The target is the lipoprotein LpqN from Corynebacterium, or possibly one domain of it: MNVIAYDKSISEAPLANATAQLEQCSAMTVEVAGITQNVTTEQRPFEADASDGYAMVQTTESGDGAPLQVYTTVAEKNGVIVTIGVSTADEASIQAVNDTLDMILERV

The starting binder is a 124-residue nanobody: EVQLVESGGGLVQPGGSLRLSCAASGRTSSLYQLGWYRQAPGKGRELVAGINVLVGIKGYADSVKGRFTISRDNAKNTLYLQMNSLRPEDTAVYYCAFGRVPLPFLGPVPYDYWGQGTLVTVSS

The two are predicted to dock like this:
């Protein structure tokens, strides 16, 4: 689980570009060590106490051919951007990320 | 503080090539998402290509895959976009952007720094 928080005071709407991209179903071609893979992005529910935010699952092949999934949340509150991600999309891990986000947002 | 300056835009015939450069100044060691965006007249800004420098992942929009190549020279702190087989629909202002979010993939992340843009015109 990776957690990052940083001050966004130099931008009025720091999530607008990312949010606009998320609202369009997004598929991209990526290159990892010379191997081409497709990445799909699916929006997930976002219910945290924040002024703006989103959650998503991104899916691609792993090195062994099994799908790799990453669950990510991004939230803005009180001029702080919080990003939390985990390299899985199982229910327990998603819940742990969302709980961690809620705890951080109470303190910002 | 980071400043981004694009260069290499210009007028080119269809089928031609251009190489865009994005020179970064300031502290970039915590900037993990590097990308090129473009904005055509009357359209929104769209992601063209990106690189995640933590894992070395490069990604391309379907409209440019196989024609454009993103690369980075870490020693010169410069991001490049090699554009081959250019088409009239590639005409746009191209922007580079750098962001702090360490996602393993490219995607809808906030970018913290943007350049001023460089114009590419593809016309007969």
């Amino acid at each position: 689980m990776n957690v990052i928080a940083y001050d966004k005071s130099i931008s009025e709407a720091p999530l607008a570009n990312a949010t606009a991209q998320l609202e369009q179903c997004s598929a991209m071609t990526v290159e990892v060590a010379g191997i081409t893979q497709n990445v799909t992005t699916e929006q997930r529910p976002f219910e945290a106490d924040a002024s703006d935010g989103y959650a998503m699952v991104q899916t691609t092949e792993s090195g062994d051919g099994a799908p790799l999934q990453v669950y990510t949340t991004v939230a803005e509150k009180n001029g702080v951007i919080v990003t939390i991600g985990v390299s899985t999309a199982d229910e327990a891990s998603i819940q742990a990320v969302n709980d961690t986000l809620d705890m951080i947002l109470e303190r910002v | 503080e980071v400043q981004l300056v694009e260069s290499g835009g210009g007028l080119v015939q269809p089928g031609g090539s251009l190489r865009l450069s994005c020179a970064a100044s300031g502290r970039t060691s915590s900037l993990y998402q590097l990308g090129w965006y473009r904005q055509a007249p009357g359209k929104g800004r769209e992601l063209v290509a990106g690189i995640n420098v933590l894992v070395g992942i490069k990604g391309y929009a379907d409209s440019v895959k196989g024609r454009f190549t993103i690369s980075r020279d870490n020693a010169k702190n410069t991001l490049y976009l090699q554009m081959n087989s250019l088409r009239p629909e590639d005409t746009a202002v191209y922007y580079c952007a750098f962001g702090r979010v360490p996602l393993p993939f490219l995607g809808p992340v906030p970018y913290d720094y943007w350049g001023q843009g460089t114009l590419v015109t593809v016309s007969s």

The site combines a largely hydrophobic strand surface (target Met28, Val30, Tyr54, Met56, Val70), a helix (target Ala18, Gln21, Leu22) and a loop (target Lys8 to Leu15). The nanobody lays its proline-rich CDR3 across this surface, while its Lys58 and Tyr60 pair backbone to backbone with target Glu31 and Thr29. Numbering is sequential along each chain, without an antibody scheme, and residues belong to the binder unless marked as the target's. Every structure and binding outcome here comes from computation rather than experiment.

Each design modifies the best one so far, the incumbent. In design 1, p.Gly107His leaves the predicted hold on the target looser. Gly107, in CDR3, only brushes target Gln58, and with histidine there the binder cannot be placed reliably. The loop may need glycine's small size or its freedom to turn.

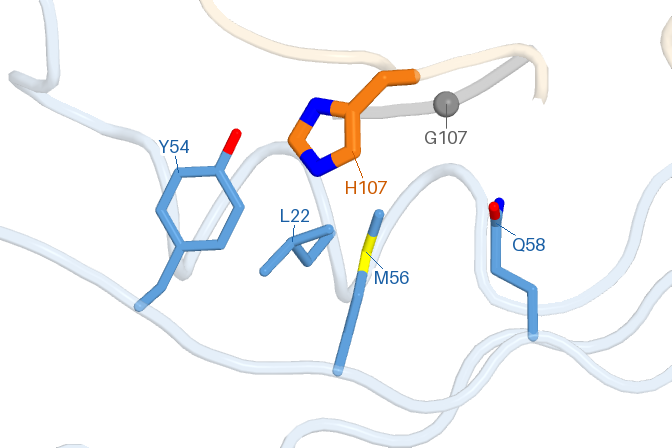
The p.Gly107His change, with the old residue in gray, the new one in orange and target Leu22, Tyr54, Met56 and Gln58 in blue. The close-ups each come from a single predicted structure, whose polar contacts are dashed; the text counts only contacts that most of the models share.

Design 2 combines p.Gly59Trp, p.Phe105Val and p.Pro110Glu, and predicted affinity falls. Gly59 in CDR2 skims target Met28 to Val30, Phe105 rests on target Val39, Gln58, Thr60 and Val70, and Pro110 on target Leu15 and Val74. No dependable complex emerges. Crowding, a lost aromatic ring or charge against hydrophobic residues could each be responsible.

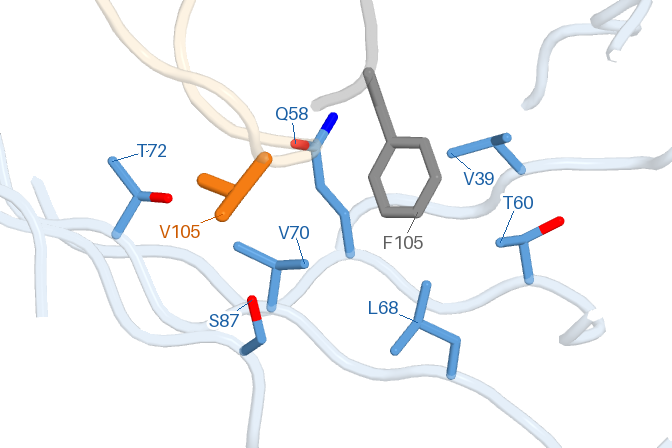
The p.Phe105Val change, overlaid on the incumbent's pose near target Val39, Gln58, Thr60 and Val70.

Following p.Pro108Lys, design 3 is expected to bind more weakly. Pro108 nestles against target Ala18, Leu22 and Met56, and its backbone hydrogen-bonds to target Tyr54. The variant's placement is uncertain, but a flexible, charged lysine seems a poor substitute for a compact ring in this greasy patch.

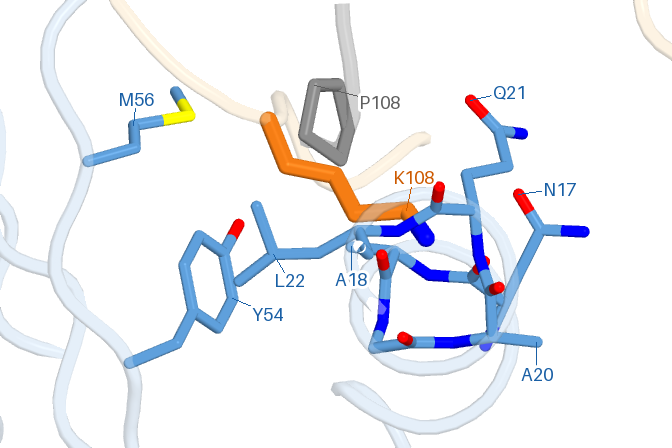
The p.Pro108Lys change, overlaid on the incumbent's pose near target Ala18, Leu22, Tyr54 and Met56.

Design 4, the p.Pro102Arg variant, is predicted to associate less readily than the incumbent. Pro102 lies against target Ile4, whereas the arginine variant finds no clear binding position. The change may cost both a nonpolar contact and some of CDR3's stiffness.

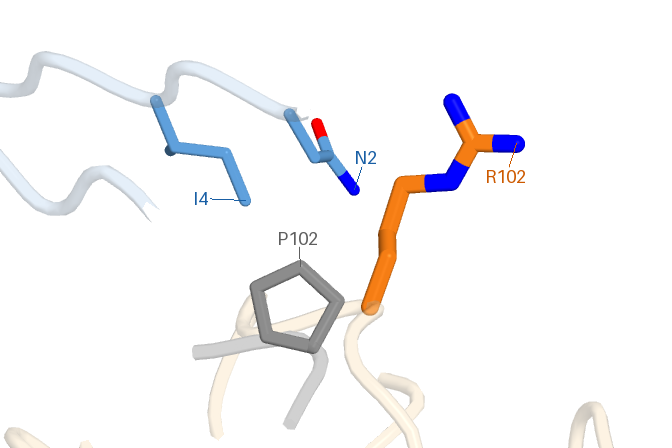
The p.Pro102Arg change beside target Asn2 and Ile4.

In design 5, p.Gly59Ala, p.Pro104Gly and p.Pro110Asn loosen the modelled hold. Pro104 had covered target Val70, Pro110 had met target Leu15 and Val74, and Gly59 lay close to the paired target strand. The new contacts are unresolved. Removing two prolines plausibly slackens the loop, though the alanine could also contribute.

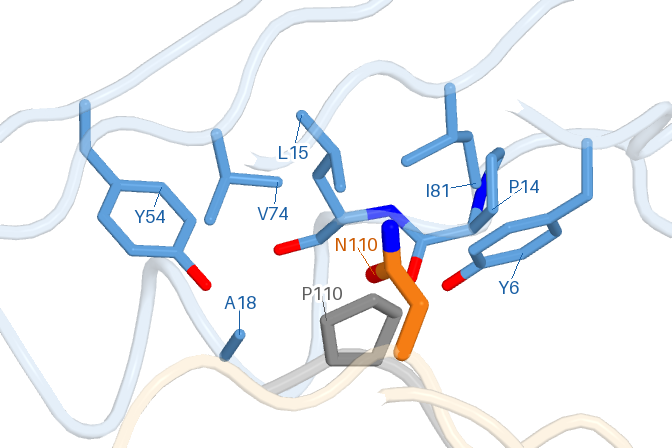
The p.Pro110Asn change, overlaid on the incumbent's pose near target Pro14, Leu15, Val74 and Ile81.

As a result of p.Lys58Arg, p.Val109Ile and p.Tyr111Thr, design 6 gains predicted affinity and becomes the incumbent. Little happens locally: Arg58 keeps the backbone bond to target Glu31, Ile109 grazes target Ala18 and Tyr54 as valine did, and Thr111 just reaches target Ala13, where tyrosine had no steady partner.

The binder shifts, however. Asp112 now hydrogen-bonds to target Ser11 and the backbone of target Glu12, and Pro102 meets target Tyr6. Meanwhile Arg100 lets go of target Tyr6 and Asp7, and Trp114 leaves target Asn17. This rearrangement may explain the gain, which cannot be assigned to any one change.

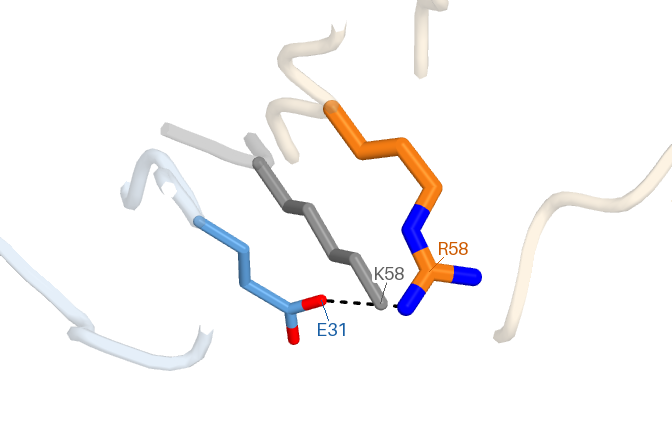
The p.Lys58Arg change beside target Glu31.

After p.Val101Arg, p.Pro110Phe and p.Asp112Glu, design 7 is predicted to bind far more weakly. Val101 lightly touched target Ser11, Pro110 sat on target Ala13, Leu15 and Ala18, and Asp112 bonded to the target loop. All three replacements are larger, so crowding is possible, but there is no trustworthy pose to confirm it.

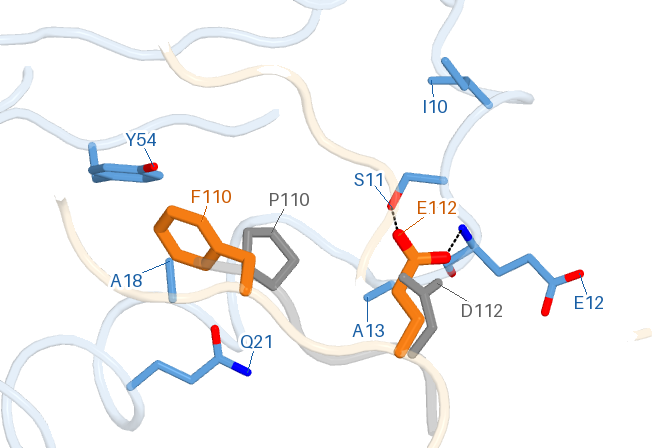
The p.Asp112Glu and p.Pro110Phe changes with target Ser11, Glu12, Ala13 and Ala18.

Design 8, carrying p.Phe105Tyr, p.Pro108Val and p.Pro110Gly, is expected to associate much less readily, and its geometry is unsettled. In the incumbent, Phe105 and Pro108 both lean on target Met56, while Pro110 lies against the target loop and helix. An added hydroxyl may suit that surface poorly, and losing two prolines may let CDR3 lose its shape.

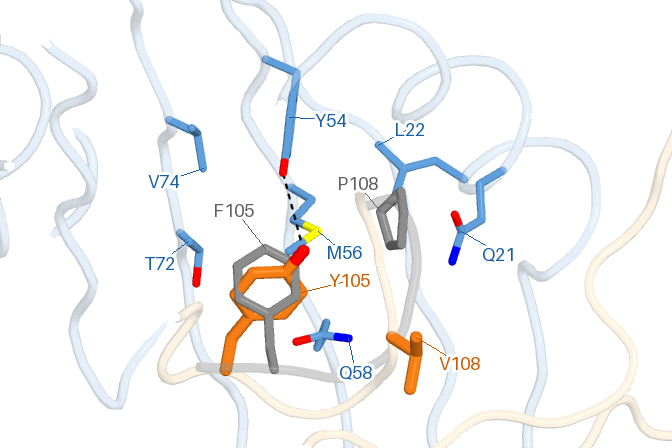
The p.Phe105Tyr and p.Pro108Val changes with target Leu22, Tyr54, Met56 and Gln58.

In design 9, p.Leu106Ile, p.Pro110Val and p.Asp112Phe leave the predicted hold far looser. Leu106 had bonded through its backbone to target Gln58, and Pro110 had covered target Leu15. The model cannot place this variant reliably, but phenylalanine has no way to reproduce Asp112's side-chain hydrogen bonds, and the two beta-branched residues may reshape the loop.

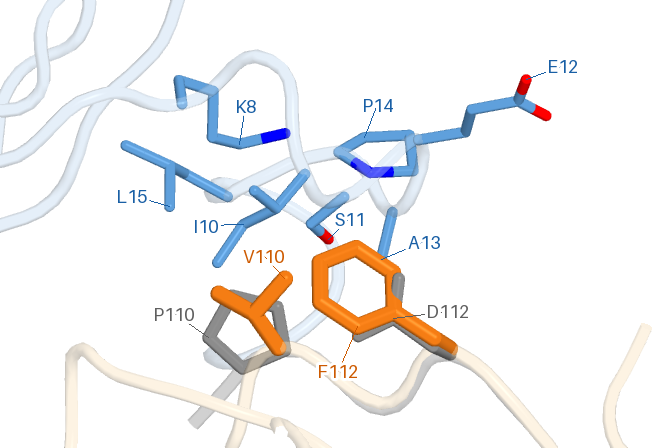
The p.Pro110Val and p.Asp112Phe changes, overlaid on the incumbent's pose near target Ser11, Glu12, Ala13 and Leu15.

With p.Arg58Gly, p.Pro102Glu and p.Asp112Tyr, design 10 loses a great deal of predicted affinity and has no convincing docked arrangement. Glycine could destabilize the strand pairing with target Glu31, glutamate puts charge where proline met target Tyr6, and tyrosine removes the carboxylate facing target Ser11. Their effects cannot be separated here.

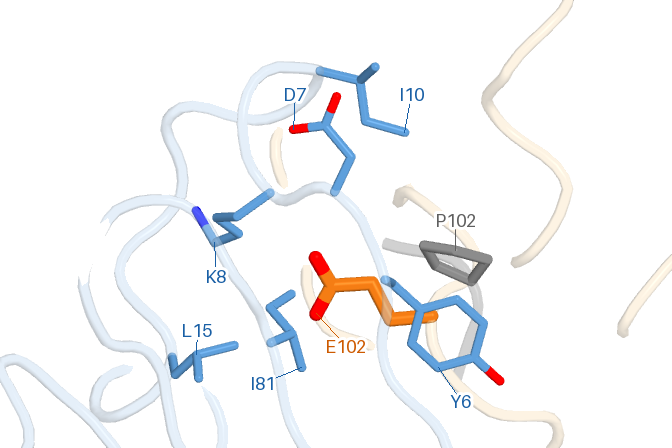
The p.Pro102Glu change, overlaid on the incumbent's pose near target Tyr6, Asp7 and Lys8.

Following p.Val101Tyr, p.Thr111Ser and p.Asp112Gly, design 11 is computed to bind much more weakly. Val101 and Thr111 made only glancing contact with target Ser11 and Ala13, respectively, whereas Asp112 was hydrogen-bonded to that loop. Without a reliable structure, both the missing aspartate and the bulk at 101 remain suspects.

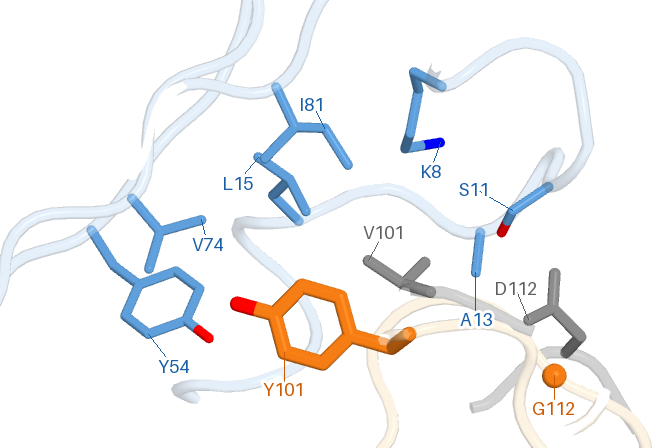
The p.Val101Tyr and p.Asp112Gly changes, overlaid on the incumbent's pose near target Ser11, Ala13, Leu15 and Ile81.

Design 12, with p.Leu103Thr, p.Phe105Arg and p.Asp112Thr, is predicted to associate far less readily. Leu103 had rested on target Thr83 and Phe105 on target Met56. Where the replacements sit is unclear, but they probably sacrifice hydrophobic packing along with the aspartate's bonds to the target loop.

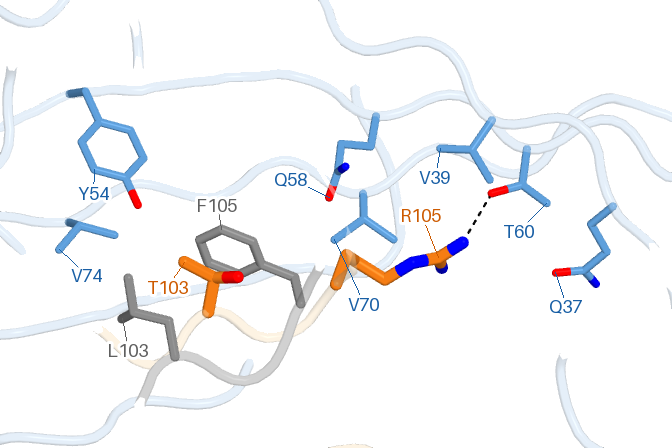
The p.Phe105Arg and p.Leu103Thr changes with target Val39, Tyr54, Gln58 and Val70.

In design 13, p.Asp112Tyr alone makes the modelled hold far looser, leaving no well-defined complex. This isolates position 112. In the incumbent's pose, a short carboxylate appears to suit the hydroxyl of target Ser11 and the backbone of target Glu12 much better than a bulky aromatic ring does.

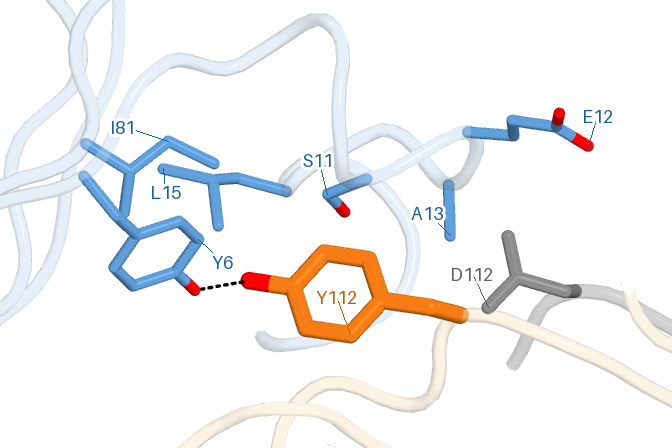
The p.Asp112Tyr change with target Ser11, Glu12 and Ala13.

With p.Leu103Ile, design 14 shows essentially no gain or loss of predicted affinity, so the incumbent stays. Isoleucine sits on target Thr83 as leucine did, suggesting that either hydrophobic shape will serve. Phe105 picks up contacts with target Val39, Gln58 and Thr60, without evident benefit.

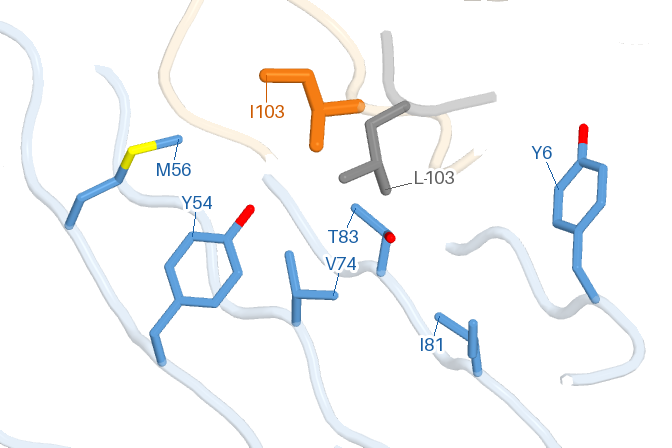
The p.Leu103Ile change with target Tyr54, Met56, Val74 and Thr83.

Following p.Ile57Met, design 15 is predicted to bind more strongly and takes over as incumbent. This CDR2 position lies on target Val30 and Val32 both before and after, so the contacts alone do not explain the gain. Methionine's longer, unbranched chain may settle more comfortably over the two valines.

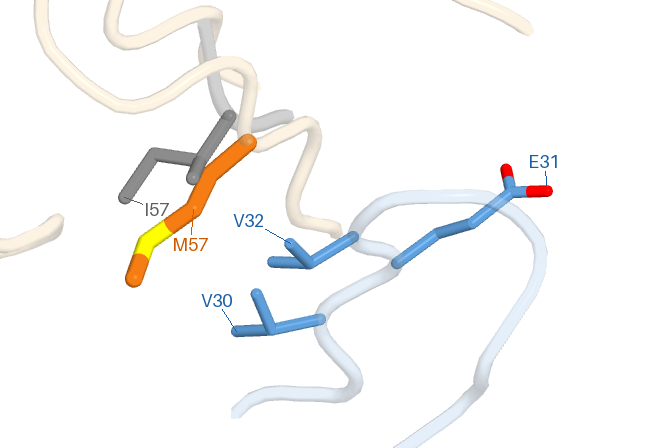
The p.Ile57Met change with target Val30, Glu31 and Val32.

Design 16, carrying p.Leu106Ile, p.Pro110Lys and p.Asp112Asn, is expected to associate far less readily. Where Pro110 touched target Leu15, lysine also reaches target Ile81, hydrogen-bonds to target Ser11 and Ala13, and forms a salt bridge with target Glu76.

Against that, position 106 trades target Val30 and its backbone bond to target Gln58 for target Met28. Asn112 touches target Glu12 and Ala13 without the aspartate's hydrogen bonds, and Pro108 gains target Gln21 but loses target Tyr54 and Met56. New polar contacts apparently cannot pay for disturbing the rest of the loop.

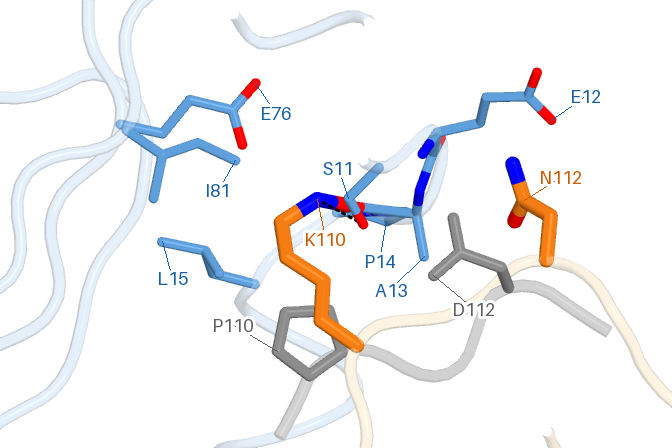
The p.Pro110Lys and p.Asp112Asn changes with target Ser11, Glu12, Ala13 and Glu76.

In design 17, p.Leu106Pro, p.Ile109Pro and p.Thr111Tyr tighten the predicted hold, and all three are carried forward. Ile109 had only skimmed the surface, whereas Pro109 fits against target Leu15, Ala18, Gln21 and Tyr54, with a backbone hydrogen bond to that tyrosine. Pro106 gives up target Val30 and Gln58 and merely grazes target Met28. The restored Tyr111 has no steady contact.

The pose shifts too: Glu46 meets target Gln24, Tyr60 target Glu31 and Pro104 target Val70, while Tyr37, Pro102 and Leu103 lose contacts with target Gln21, Tyr6 and Thr83, respectively. Better packing at 109 and a stiffer loop are plausible reasons, though no change is tested alone.

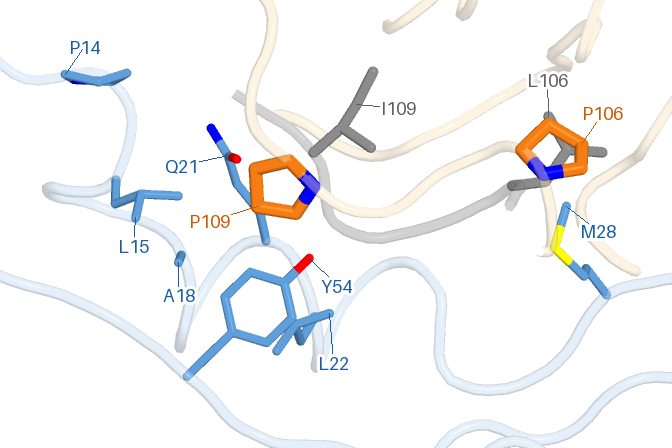
The p.Ile109Pro and p.Leu106Pro changes with target Leu15, Ala18, Gln21, Met28 and Tyr54.

As a result of p.Arg58Lys, p.Arg100Asn and p.Pro108Phe, design 18 loses predicted affinity. Lys58 keeps the backbone pairing with target Glu31 but lacks the salt bridge that arginine makes in the incumbent. Asn100 likewise lacks the bond Arg100 has regained to the backbone of target Asp7. Phe108 retains target Leu22 and Met56 and adds target Gln21 and Thr41.

Elsewhere, hydrogen bonds form to target Gln21 and Pro14, while framework packing on target Gln24, Met28 and Glu31 disappears. The losses seem to outweigh the additions.

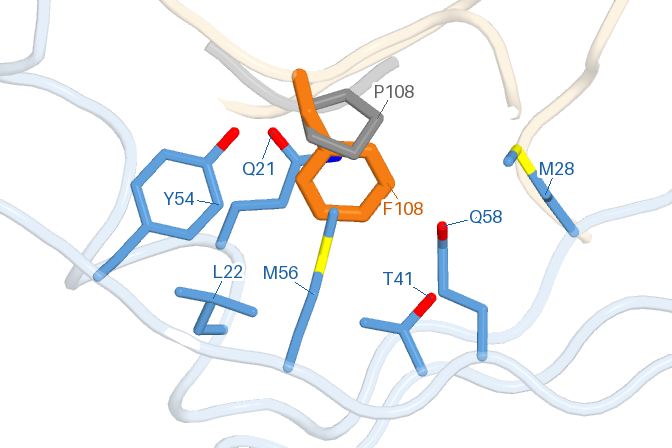
The p.Pro108Phe change with target Gln21, Leu22, Thr41 and Met56.

After p.Arg58Phe, p.Arg100Asn and p.Val101Ala, design 19 is predicted to bind far more weakly, with no credible placement. Phenylalanine cannot form the salt bridge to target Glu31, asparagine may be too short to reach target Asp7, and alanine offers less surface than valine to target Tyr6 and Thr83.

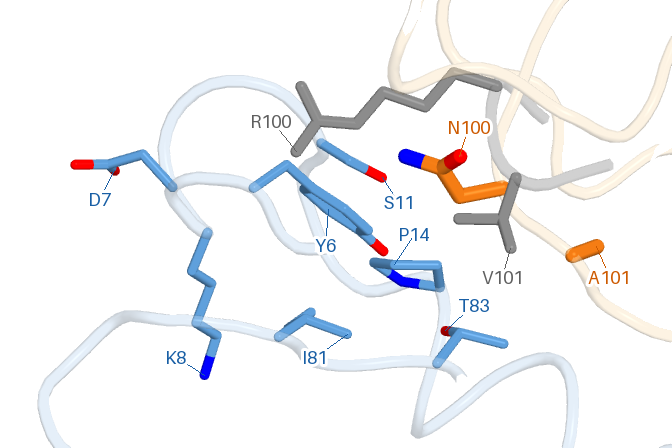
The p.Arg100Asn and p.Val101Ala changes with target Tyr6, Asp7 and Thr83.

The best design overall is design 17: EVQLVESGGGLVQPGGSLRLSCAASGRTSSLYQLGWYRQAPGKGRELVAGINVLVGMRGYADSVKGRFTISRDNAKNTLYLQMNSLRPEDTAVYYCAFGRVPLPFPGPPPYDYWGQGTLVTVSS

It differs from the start by p.Ile57Met, p.Lys58Arg, p.Leu106Pro and p.Val109Pro, with position 111 back at tyrosine. Its predicted binding is far better than the starting nanobody's, and its interface is modelled with moderate confidence.

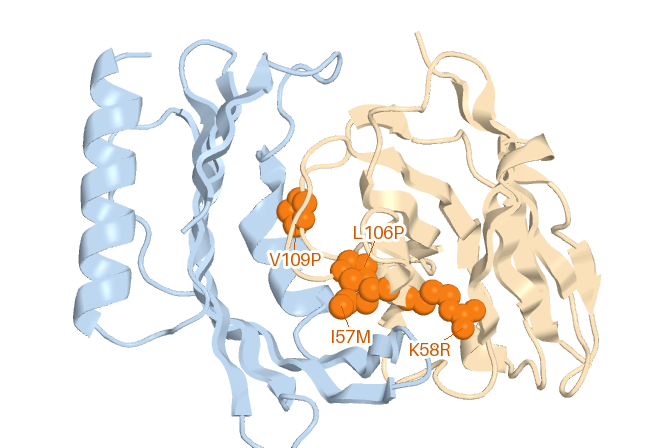
The whole final complex, with the target in pale blue, the binder in pale orange and the side chains that differ from the start as orange spheres.

For this target, the predictions favor backbone pairing from binder positions 58 and 60 to target Glu31 and Thr29, with methionine at 57 over the neighboring target valines. That methionine is the only gain traced to a single change. Arginine at 58 can add a salt bridge.

In CDR3, they favor a nonpolar, proline-rich surface: Val101, Pro104 and Phe105 on the target's strands, and Pro108, Pro109 and Pro110 around target Leu15, Ala18, Leu22 and Tyr54, with Arg100 reaching the backbone of target Asp7. Position 103 accepts leucine or isoleucine.

The single changes argue against histidine at 107, long positive side chains at 102 or 108, and tyrosine at 112, although Asp112's hydrogen bonds depend on the pose and are absent from the final interface. Every design that replaces Phe105 or Pro110 also fares worse in the predictions, always alongside other changes, so keeping both is the cautious choice.